Scientist: A lone histidine sits among the glutamates of one helix in our target, adenosylmethionine decarboxylase from Pseudomonadota. What does a nanobody need to fit there?

The target sequence: MNGLHLIADLYGCRAASPVLIDCEHLETLCVEECRDAGLTPLGAYFYQFRDENGAPAGVTGTVVLAESHLAIHTWPETGDVTLDVYVCNFSRDNGDCARQVYARVIAALNPSERVEHEVTRGRLPVEA

The starting nanobody: QVQLQESGGGLVQAGGSLRLSCAASGITISDAALAWYRQTPGKQRERIAIISIMGRTKYVDSVKGRFTISRDDAKNTMYLQMNSLIPEDTAVYYCNLSTYRSRRYLEFWGRGTQVTVSS

The two are predicted to dock like this:
């Protein structure tokens, strides 16, 4: 019925692989973490930003999940990343899956500082 | 043990074609990102074709329309079909498999196969 929205601003990320710069590496991380958590990626689109010389400069991307999504945006020059993981499924509770994906993606990005928010979205049913 | 084995390289005349194969053992390719790279002497290794983890193919501009990456999951093998070859395609070609498992990024490389395009 309700959704869980996990939101992070990450600073000074020092990932072991080029996930902040290269859209294919970031897509691989995000899709596999969703799969490992038991979510089903239905599609993904990760856009490669390039600087004026054509060199990779950052990534914005989304993983489309059944009744949910993951979205991420990177700034490799500062190591800044914005991450959100949202799940909503009236037929099951995806909250634990969302928390797992969120925690594991953040761990792989290895931030020096983070600011996090958690939002419960929608209207809880009134149970009889 | 994971191994990637390239084959199909060699000498070819300009305008010709080659098909490279990369057979994987010790790992299944079906859930991985797959790529071909090439390297000329004195330059950095360049990723030229990829099948992303979600199955989309992408190419660098210098090979678009001439090269095709593909895979055969039943044979656990990926391919690079190279058409309309030019001398600038002369390089060592490497296959690459990458995935994220058990909280780790895993990346595997073949040993490389030489492609030489004569004028």
């Amino acid at each position: 019925m309700n959704g869980l929205h996990l939101i992070a601003d990450l600073y000074g990320c020092r990932a072991a692989s080029p996930v902040l710069i290269d859209c294919e590496h970031l897509e691989t991380l995000c899709v596999e973490e969703c799969r490992d958590a038991g979510l089903t990626p239905l599609g993904a689109y990760f856009y490669q930003f390039r600087d004026e010389n054509g060199a990779p400069a950052g990534v914005t991307g989304t993983v489309v999940l059944a009744e949910s999504h993951l979205a991420i945006h990177t700034w490799p020059e500062t190591g800044d990343v914005t991450l959100d993981v949202y799940v909503c499924n009236f037929s099951r509770d995806n909250g634990d899956c969302a928390r797992q994906v969120y925690a594991r993606v953040i761990a792989a990005l290895n931030p020096s500082e983070r600011v996090e928010h958690e939002v419960t979205r929608g209207r809880l049913p009134v149970e009889a | 043990q994971v191994q990637l084995q390239e084959s199909g390289g060699g000498l070819v005349q300009a305008g010709g074609s080659l098909r490279l194969s990369c057979a994987a053992s010790g790992i299944t390719i079906s859930d991985a990102a797959l790529a071909w790279y090439r390297q000329t002497p004195g330059k950095q290794r360049e990723r030229i074709a990829i099948i992303s983890i979600m199955g989309r193919t992408k190419y660098v501009d210098s090979v678009k329309g001439r090269f095709t990456i593909s895979r055969d999951d039943a044979k656990n093998t990926m391919y690079l079909q190279m058409n309309s070859l030019i001398p600038e395609d002369t390089a060592v070609y490497y296959c690459n498999l990458s995935t994220y498992r058990s909280r780790r990024y895993l990346e595997f490389w073949g040993r490389g196969t030489q492609v030489t395009v004569s004028s």

Colleague: Everything I say about binding, poses and outcomes alike, comes from computed structures rather than measurements. That histidine is target H25, touched by Y105 in the binder's CDR3 loop. Numbering runs sequentially along each chain, without an antibody scheme.

Scientist: What happens with the binder replacements A32G and A33V in CDR1, plus I53Y and M54Y in CDR2?

Colleague: The predicted effect is strongly negative. Originally, I53 lies against target E27, T28, V31 and E32, and M54 against target V31, P41 and G43. The mutant has no reliable pose. Two tyrosines may be too bulky here, though the four replacements cannot be separated.

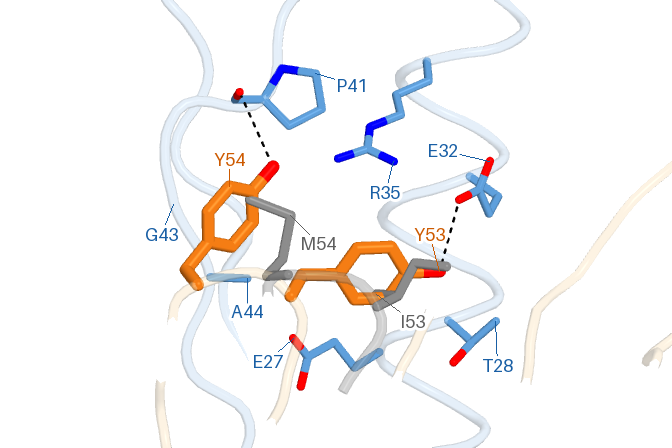
M54Y and I53Y near target E27, T28, E32 and P41, with old side chains gray, new ones orange and target residues blue. These views use one predicted model apiece and draw its polar contacts as dashes; only those that persist from model to model count as bonds in the text.

Scientist: And R56G, in CDR2?

Colleague: Its predicted effect is positive, so this becomes the parent sequence. R56 only grazes target A44 and Y45, and glycine makes no lasting contact. However, binder S52 gains a hydrogen bond to target E24, and M54 reaches target A44. Removing the long side chain may let the loop settle.

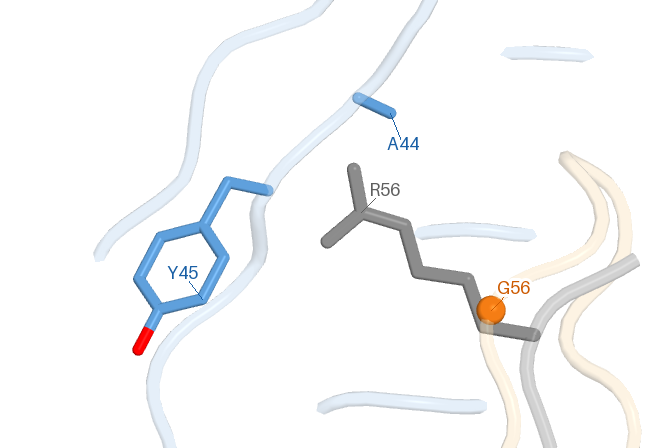
R56G beside target A44 and Y45.

Scientist: What about I53F alone?

Colleague: That has a negative predicted effect. The nanobody adopts a different pose, with F53 against target W75 instead of the helix. The ring probably cannot fit where isoleucine sits.

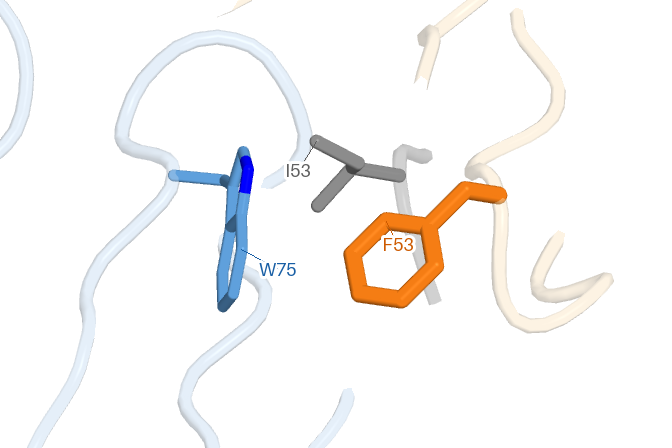
I53F and target W75, with the old binder laid onto the new pose.

Scientist: Suppose D31Y in CDR1 joins Y100H, R103W and Y105H in CDR3.

Colleague: The prediction is strongly negative. In the parent sequence, D31 hardly meets the target, but Y100 hydrogen-bonds to target S17 and covers target V19, T28, L29 and E32. R103 rests on target A107 and A108, and Y105 bonds to target H25. No dependable pose remains, perhaps partly because histidine covers less than Y100 does.

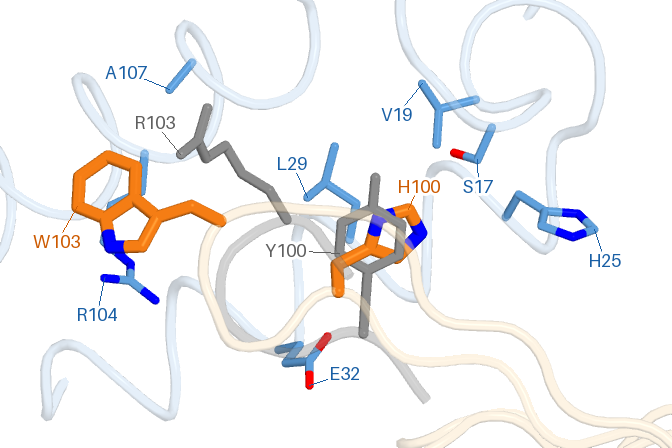
Y100H and R103W among target S17, V19, L29, R104 and A107.

Scientist: How does R103H with Y105M fare?

Colleague: It has a large positive predicted effect and becomes the parent sequence. H103 trades arginine's contacts for a hydrogen bond to target E33 and packing on target R104. M105 loses the bond to target H25 but lies against it and T28. Binder Y100 gains target E33, while I53 loses target E32. Removing a positive charge near target R104 may help, but neither replacement is isolated.

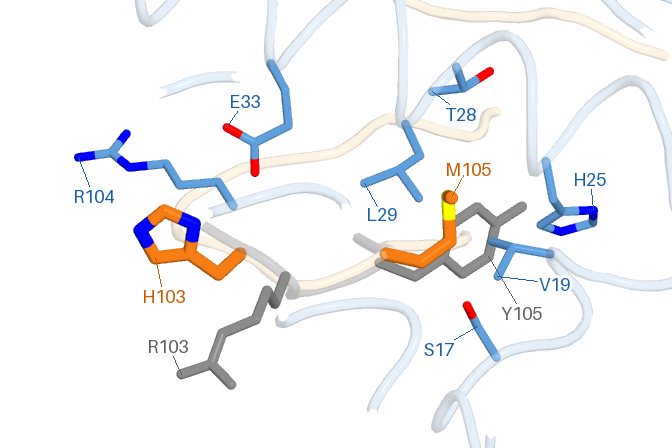
Y105M and R103H with target H25, T28, E33 and R104.

Scientist: And A33P with M105H?

Colleague: Strongly negative, by prediction. Binder A33 only brushes target T28, whereas M105 contacts target H25 and T28. The mutant cannot be placed with confidence, so the contacts don't reveal which replacement is responsible.

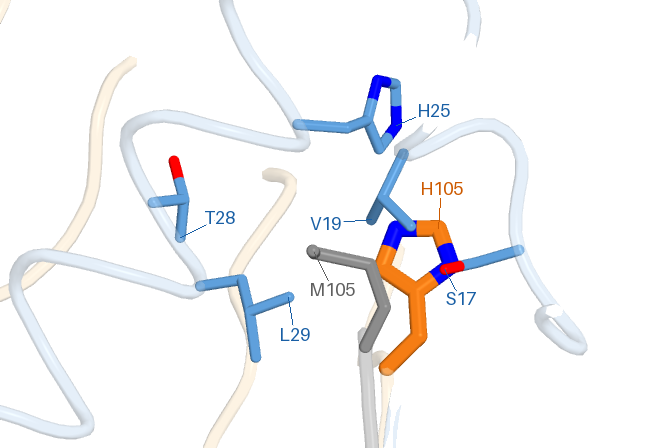
M105H near target H25 and T28, with the mutant laid onto the earlier pose.

Scientist: What does S52T do in CDR2?

Colleague: The predicted effect is neutral, and S52 stays. Its hydrogen bond moves from target E24 to E27. The binder gains contacts with target E32, F46 and H25 while losing A44, apparently for little net benefit.

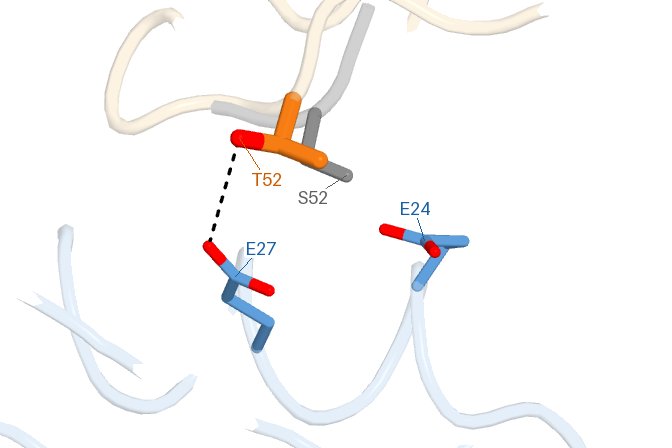
S52T with target E24 and E27.

Scientist: Take A33P, I53V, G56Q and M105H together.

Colleague: The predicted effect is positive, and all four enter the parent sequence. P33 now rests on target T28. V53 keeps isoleucine's contacts, adding target E32 and a backbone hydrogen bond to target R35. Q56 has no stable partner, and H105 shifts to target S17. Binder S98, T99 and Y100 gain hydrogen bonds to target H25, E32 and S17 respectively, although S52 loses its bond and M54 some packing.

A33P and M105H are unfavorable as a pair, so context matters. Perhaps the smaller valine lets the loops seat differently.

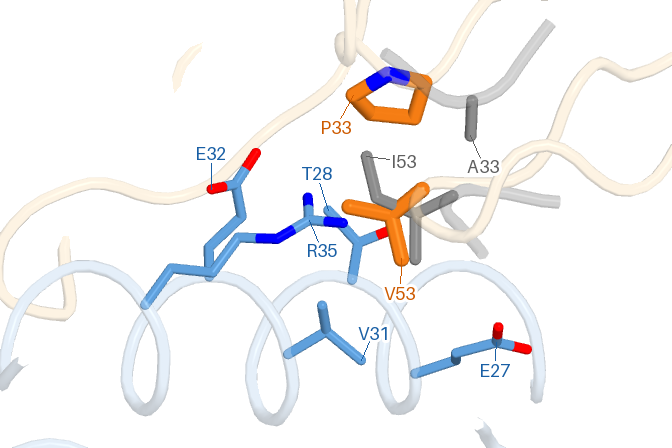
I53V and A33P along target E27, T28, V31, E32 and R35.

Scientist: What about P33T, V53Q, M54L and H103Y?

Colleague: Their predicted effect is strongly negative. L54 and Y103 keep the old contacts, and T33 adds a hydrogen bond to target T28, but Q53 retains only target V31. The bonds from binder S98 and T99 disappear, and binder D31 approaches the like charge of target E32. Long, polar glutamine may disturb the fit.

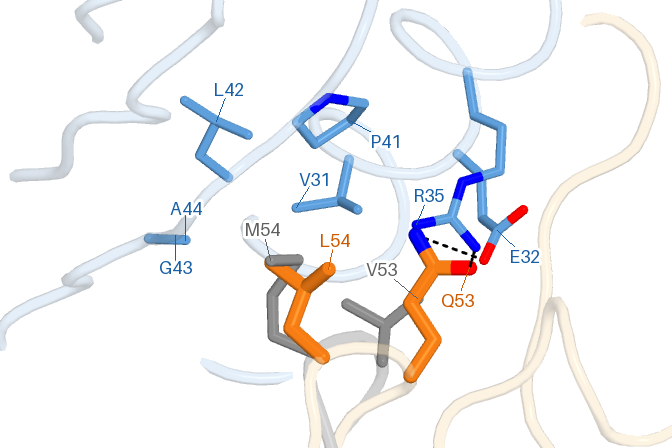
M54L and V53Q near target V31, R35, P41 and G43.

Scientist: And P33A, V53I, H103R and H105Y, restoring starting residues?

Colleague: A large negative effect is predicted. A33 nearly leaves target T28, I53 lacks the bond to target R35, and R103 brings its positive charge near target R104. Y105 touches more of the target, but binder S98, T99 and Y100 lose their hydrogen bonds. Those losses and the repulsion plausibly outweigh the added packing.

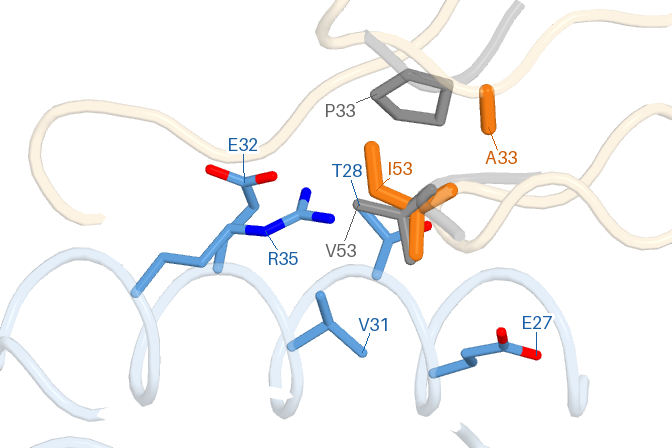
V53I and P33A beside target T28, V31 and R35.

Scientist: What follows from M54D with T99Y?

Colleague: The predicted effect is heavily negative, with no trustworthy pose. Binder M54 normally covers target V31, P41 and G43, and T99 bonds to target E32. Burying aspartate on a nonpolar patch is probably costly, and tyrosine may crowd CDR3.

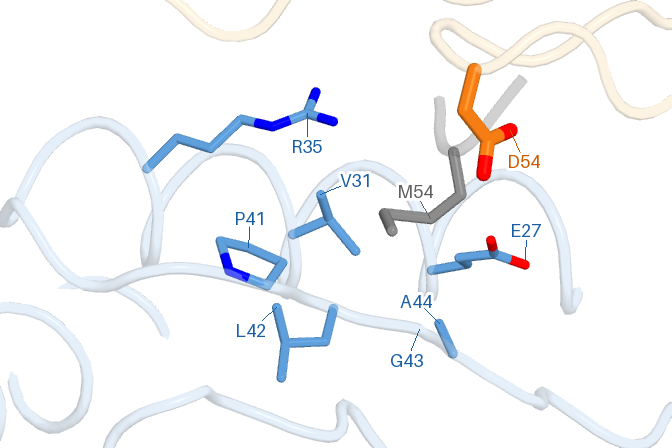
M54D near target V31, P41 and G43, with the mutant laid onto the earlier pose.

Scientist: How about D31G and V53F?

Colleague: This pair is strongly negative in the predictions. Binder D31 only skims target E32 and R35, whereas V53 fits closely against the helix. No convincing pose emerges, and the earlier I53F result makes phenylalanine the likelier cause.

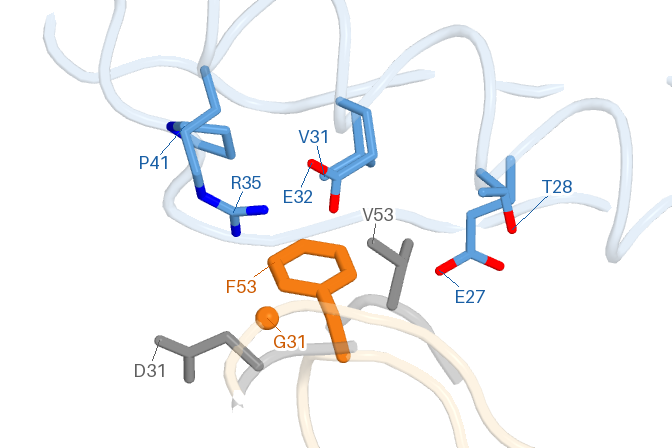
V53F and D31G with target V31, E32 and R35.

Scientist: And H103Y by itself?

Colleague: The predicted effect is negative. Both residues make a backbone hydrogen bond to target E33 and lie against target R104, A107 and A108, so the contacts don't explain the preference for histidine.

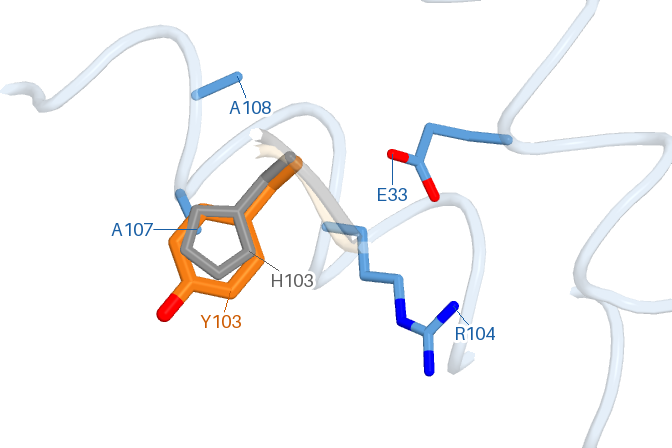
H103Y among target E33, R104, A107 and A108.

Scientist: What about V53F with M54Y?

Colleague: The prediction shows a large negative effect. Valine and methionine share target V31 in the parent sequence, and with two rings there, no reliable pose appears. Crowding is a reasonable inference.

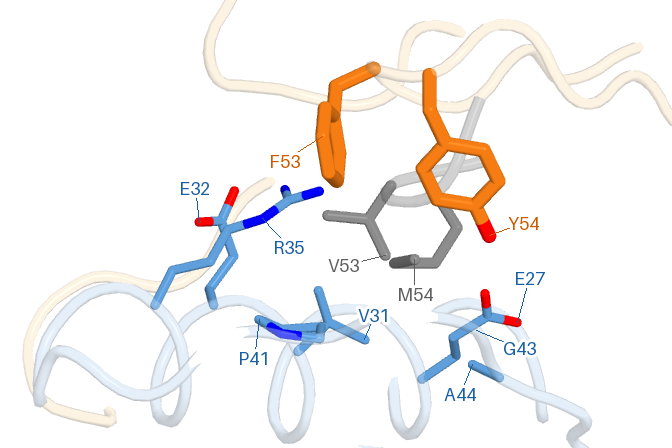
M54Y and V53F near target V31 and P41, with the mutant laid onto the earlier pose.

Scientist: Suppose V53S accompanies S102T in CDR3.

Colleague: Their predicted effect is sharply negative. S53 hydrogen-bonds to target R35 but loses valine's packing. S102 bonds to target E33 and R104, whereas T102 holds neither. Binder S98 also loses target H25, and H103 loses target A107. Either replacement could be responsible.

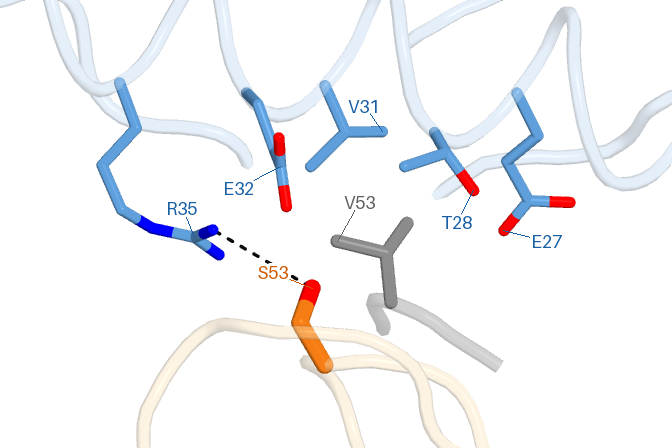
V53S beside target E27, T28, V31, E32 and R35.

Scientist: What does H105Y do alone?

Colleague: It is predicted to be neutral, so H105 stays. Tyrosine keeps target S17 and adds packing and a hydrogen bond to target H25. Meanwhile, binder S98 and Y100 lose that histidine, and S102 loses its bond to target R104. The changes seem to cancel.

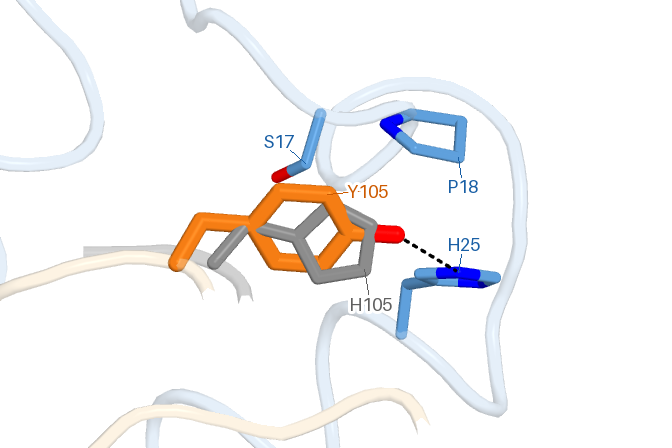
H105Y with target S17, P18 and H25.

Scientist: And V53Y with S98R, T99P and R101Y?

Colleague: The predicted effect is strongly negative, leaving no credible pose. Besides putting a ring in valine's place, this removes the CDR3 residues that hydrogen-bond to target H25 and E32 and form a salt bridge with target D36. Their separate costs are unknown.

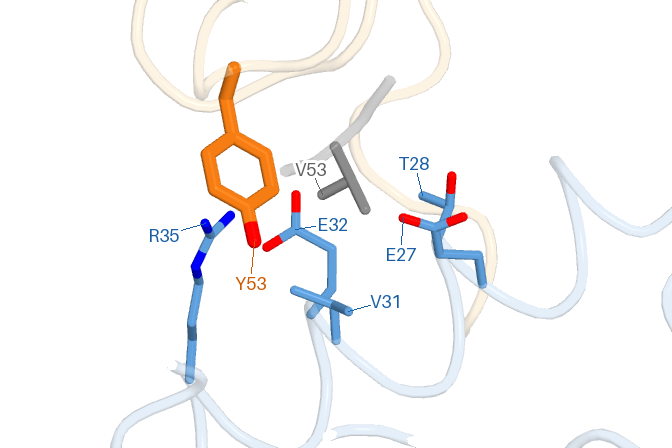
V53Y near target T28, V31 and R35, with the mutant laid onto the earlier pose.

Scientist: Which design comes out best overall?

Colleague: The parent sequence carrying A33P, I53V, R56Q, R103H and Y105H relative to the start. It is predicted to be far better, with a confidently modelled interface.

Its sequence: QVQLQESGGGLVQAGGSLRLSCAASGITISDAPLAWYRQTPGKQRERIAIISVMGQTKYVDSVKGRFTISRDDAKNTMYLQMNSLIPEDTAVYYCNLSTYRSHRHLEFWGRGTQVTVSS

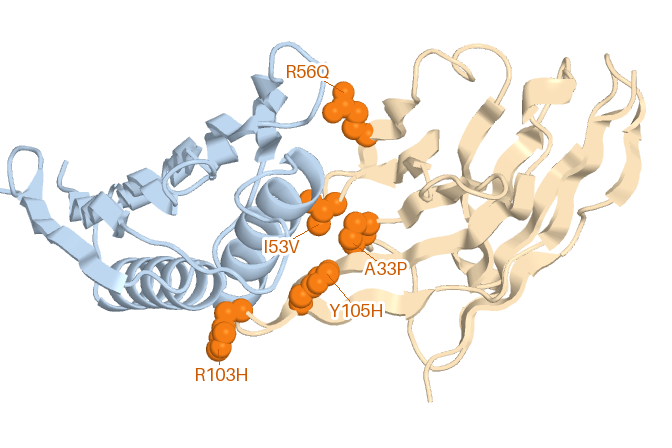
The whole final complex, with the target pale blue, the binder pale orange and side chains that differ from the start as orange spheres.

Scientist: So what does this target want from a binder?

Colleague: The predictions favor compact nonpolar packing on its acidic helix, surrounded by polar partners. In the binder, that means a small branched side chain such as valine at 53, methionine at 54 over target V31 and P41, and, in this combination, proline at 33. Y100 spreads across target V19, H25, T28 and L29.

Around them, small hydroxyl residues at binder 98, 99 and 102 hydrogen-bond to target H25, E32 and R104. Binder R47, K58 and R101 supply positive charges for target D22, E24 and E27, and D36, though their individual contributions are untested. Histidine is favored at binder 103, while 105 accepts histidine or tyrosine.

The predictions argue against aromatic rings at binder 53 and tyrosine at 103. Less directly, from combined replacements, they disfavor polar side chains at 53, an acid at 54, and arginine at 103 beside target R104.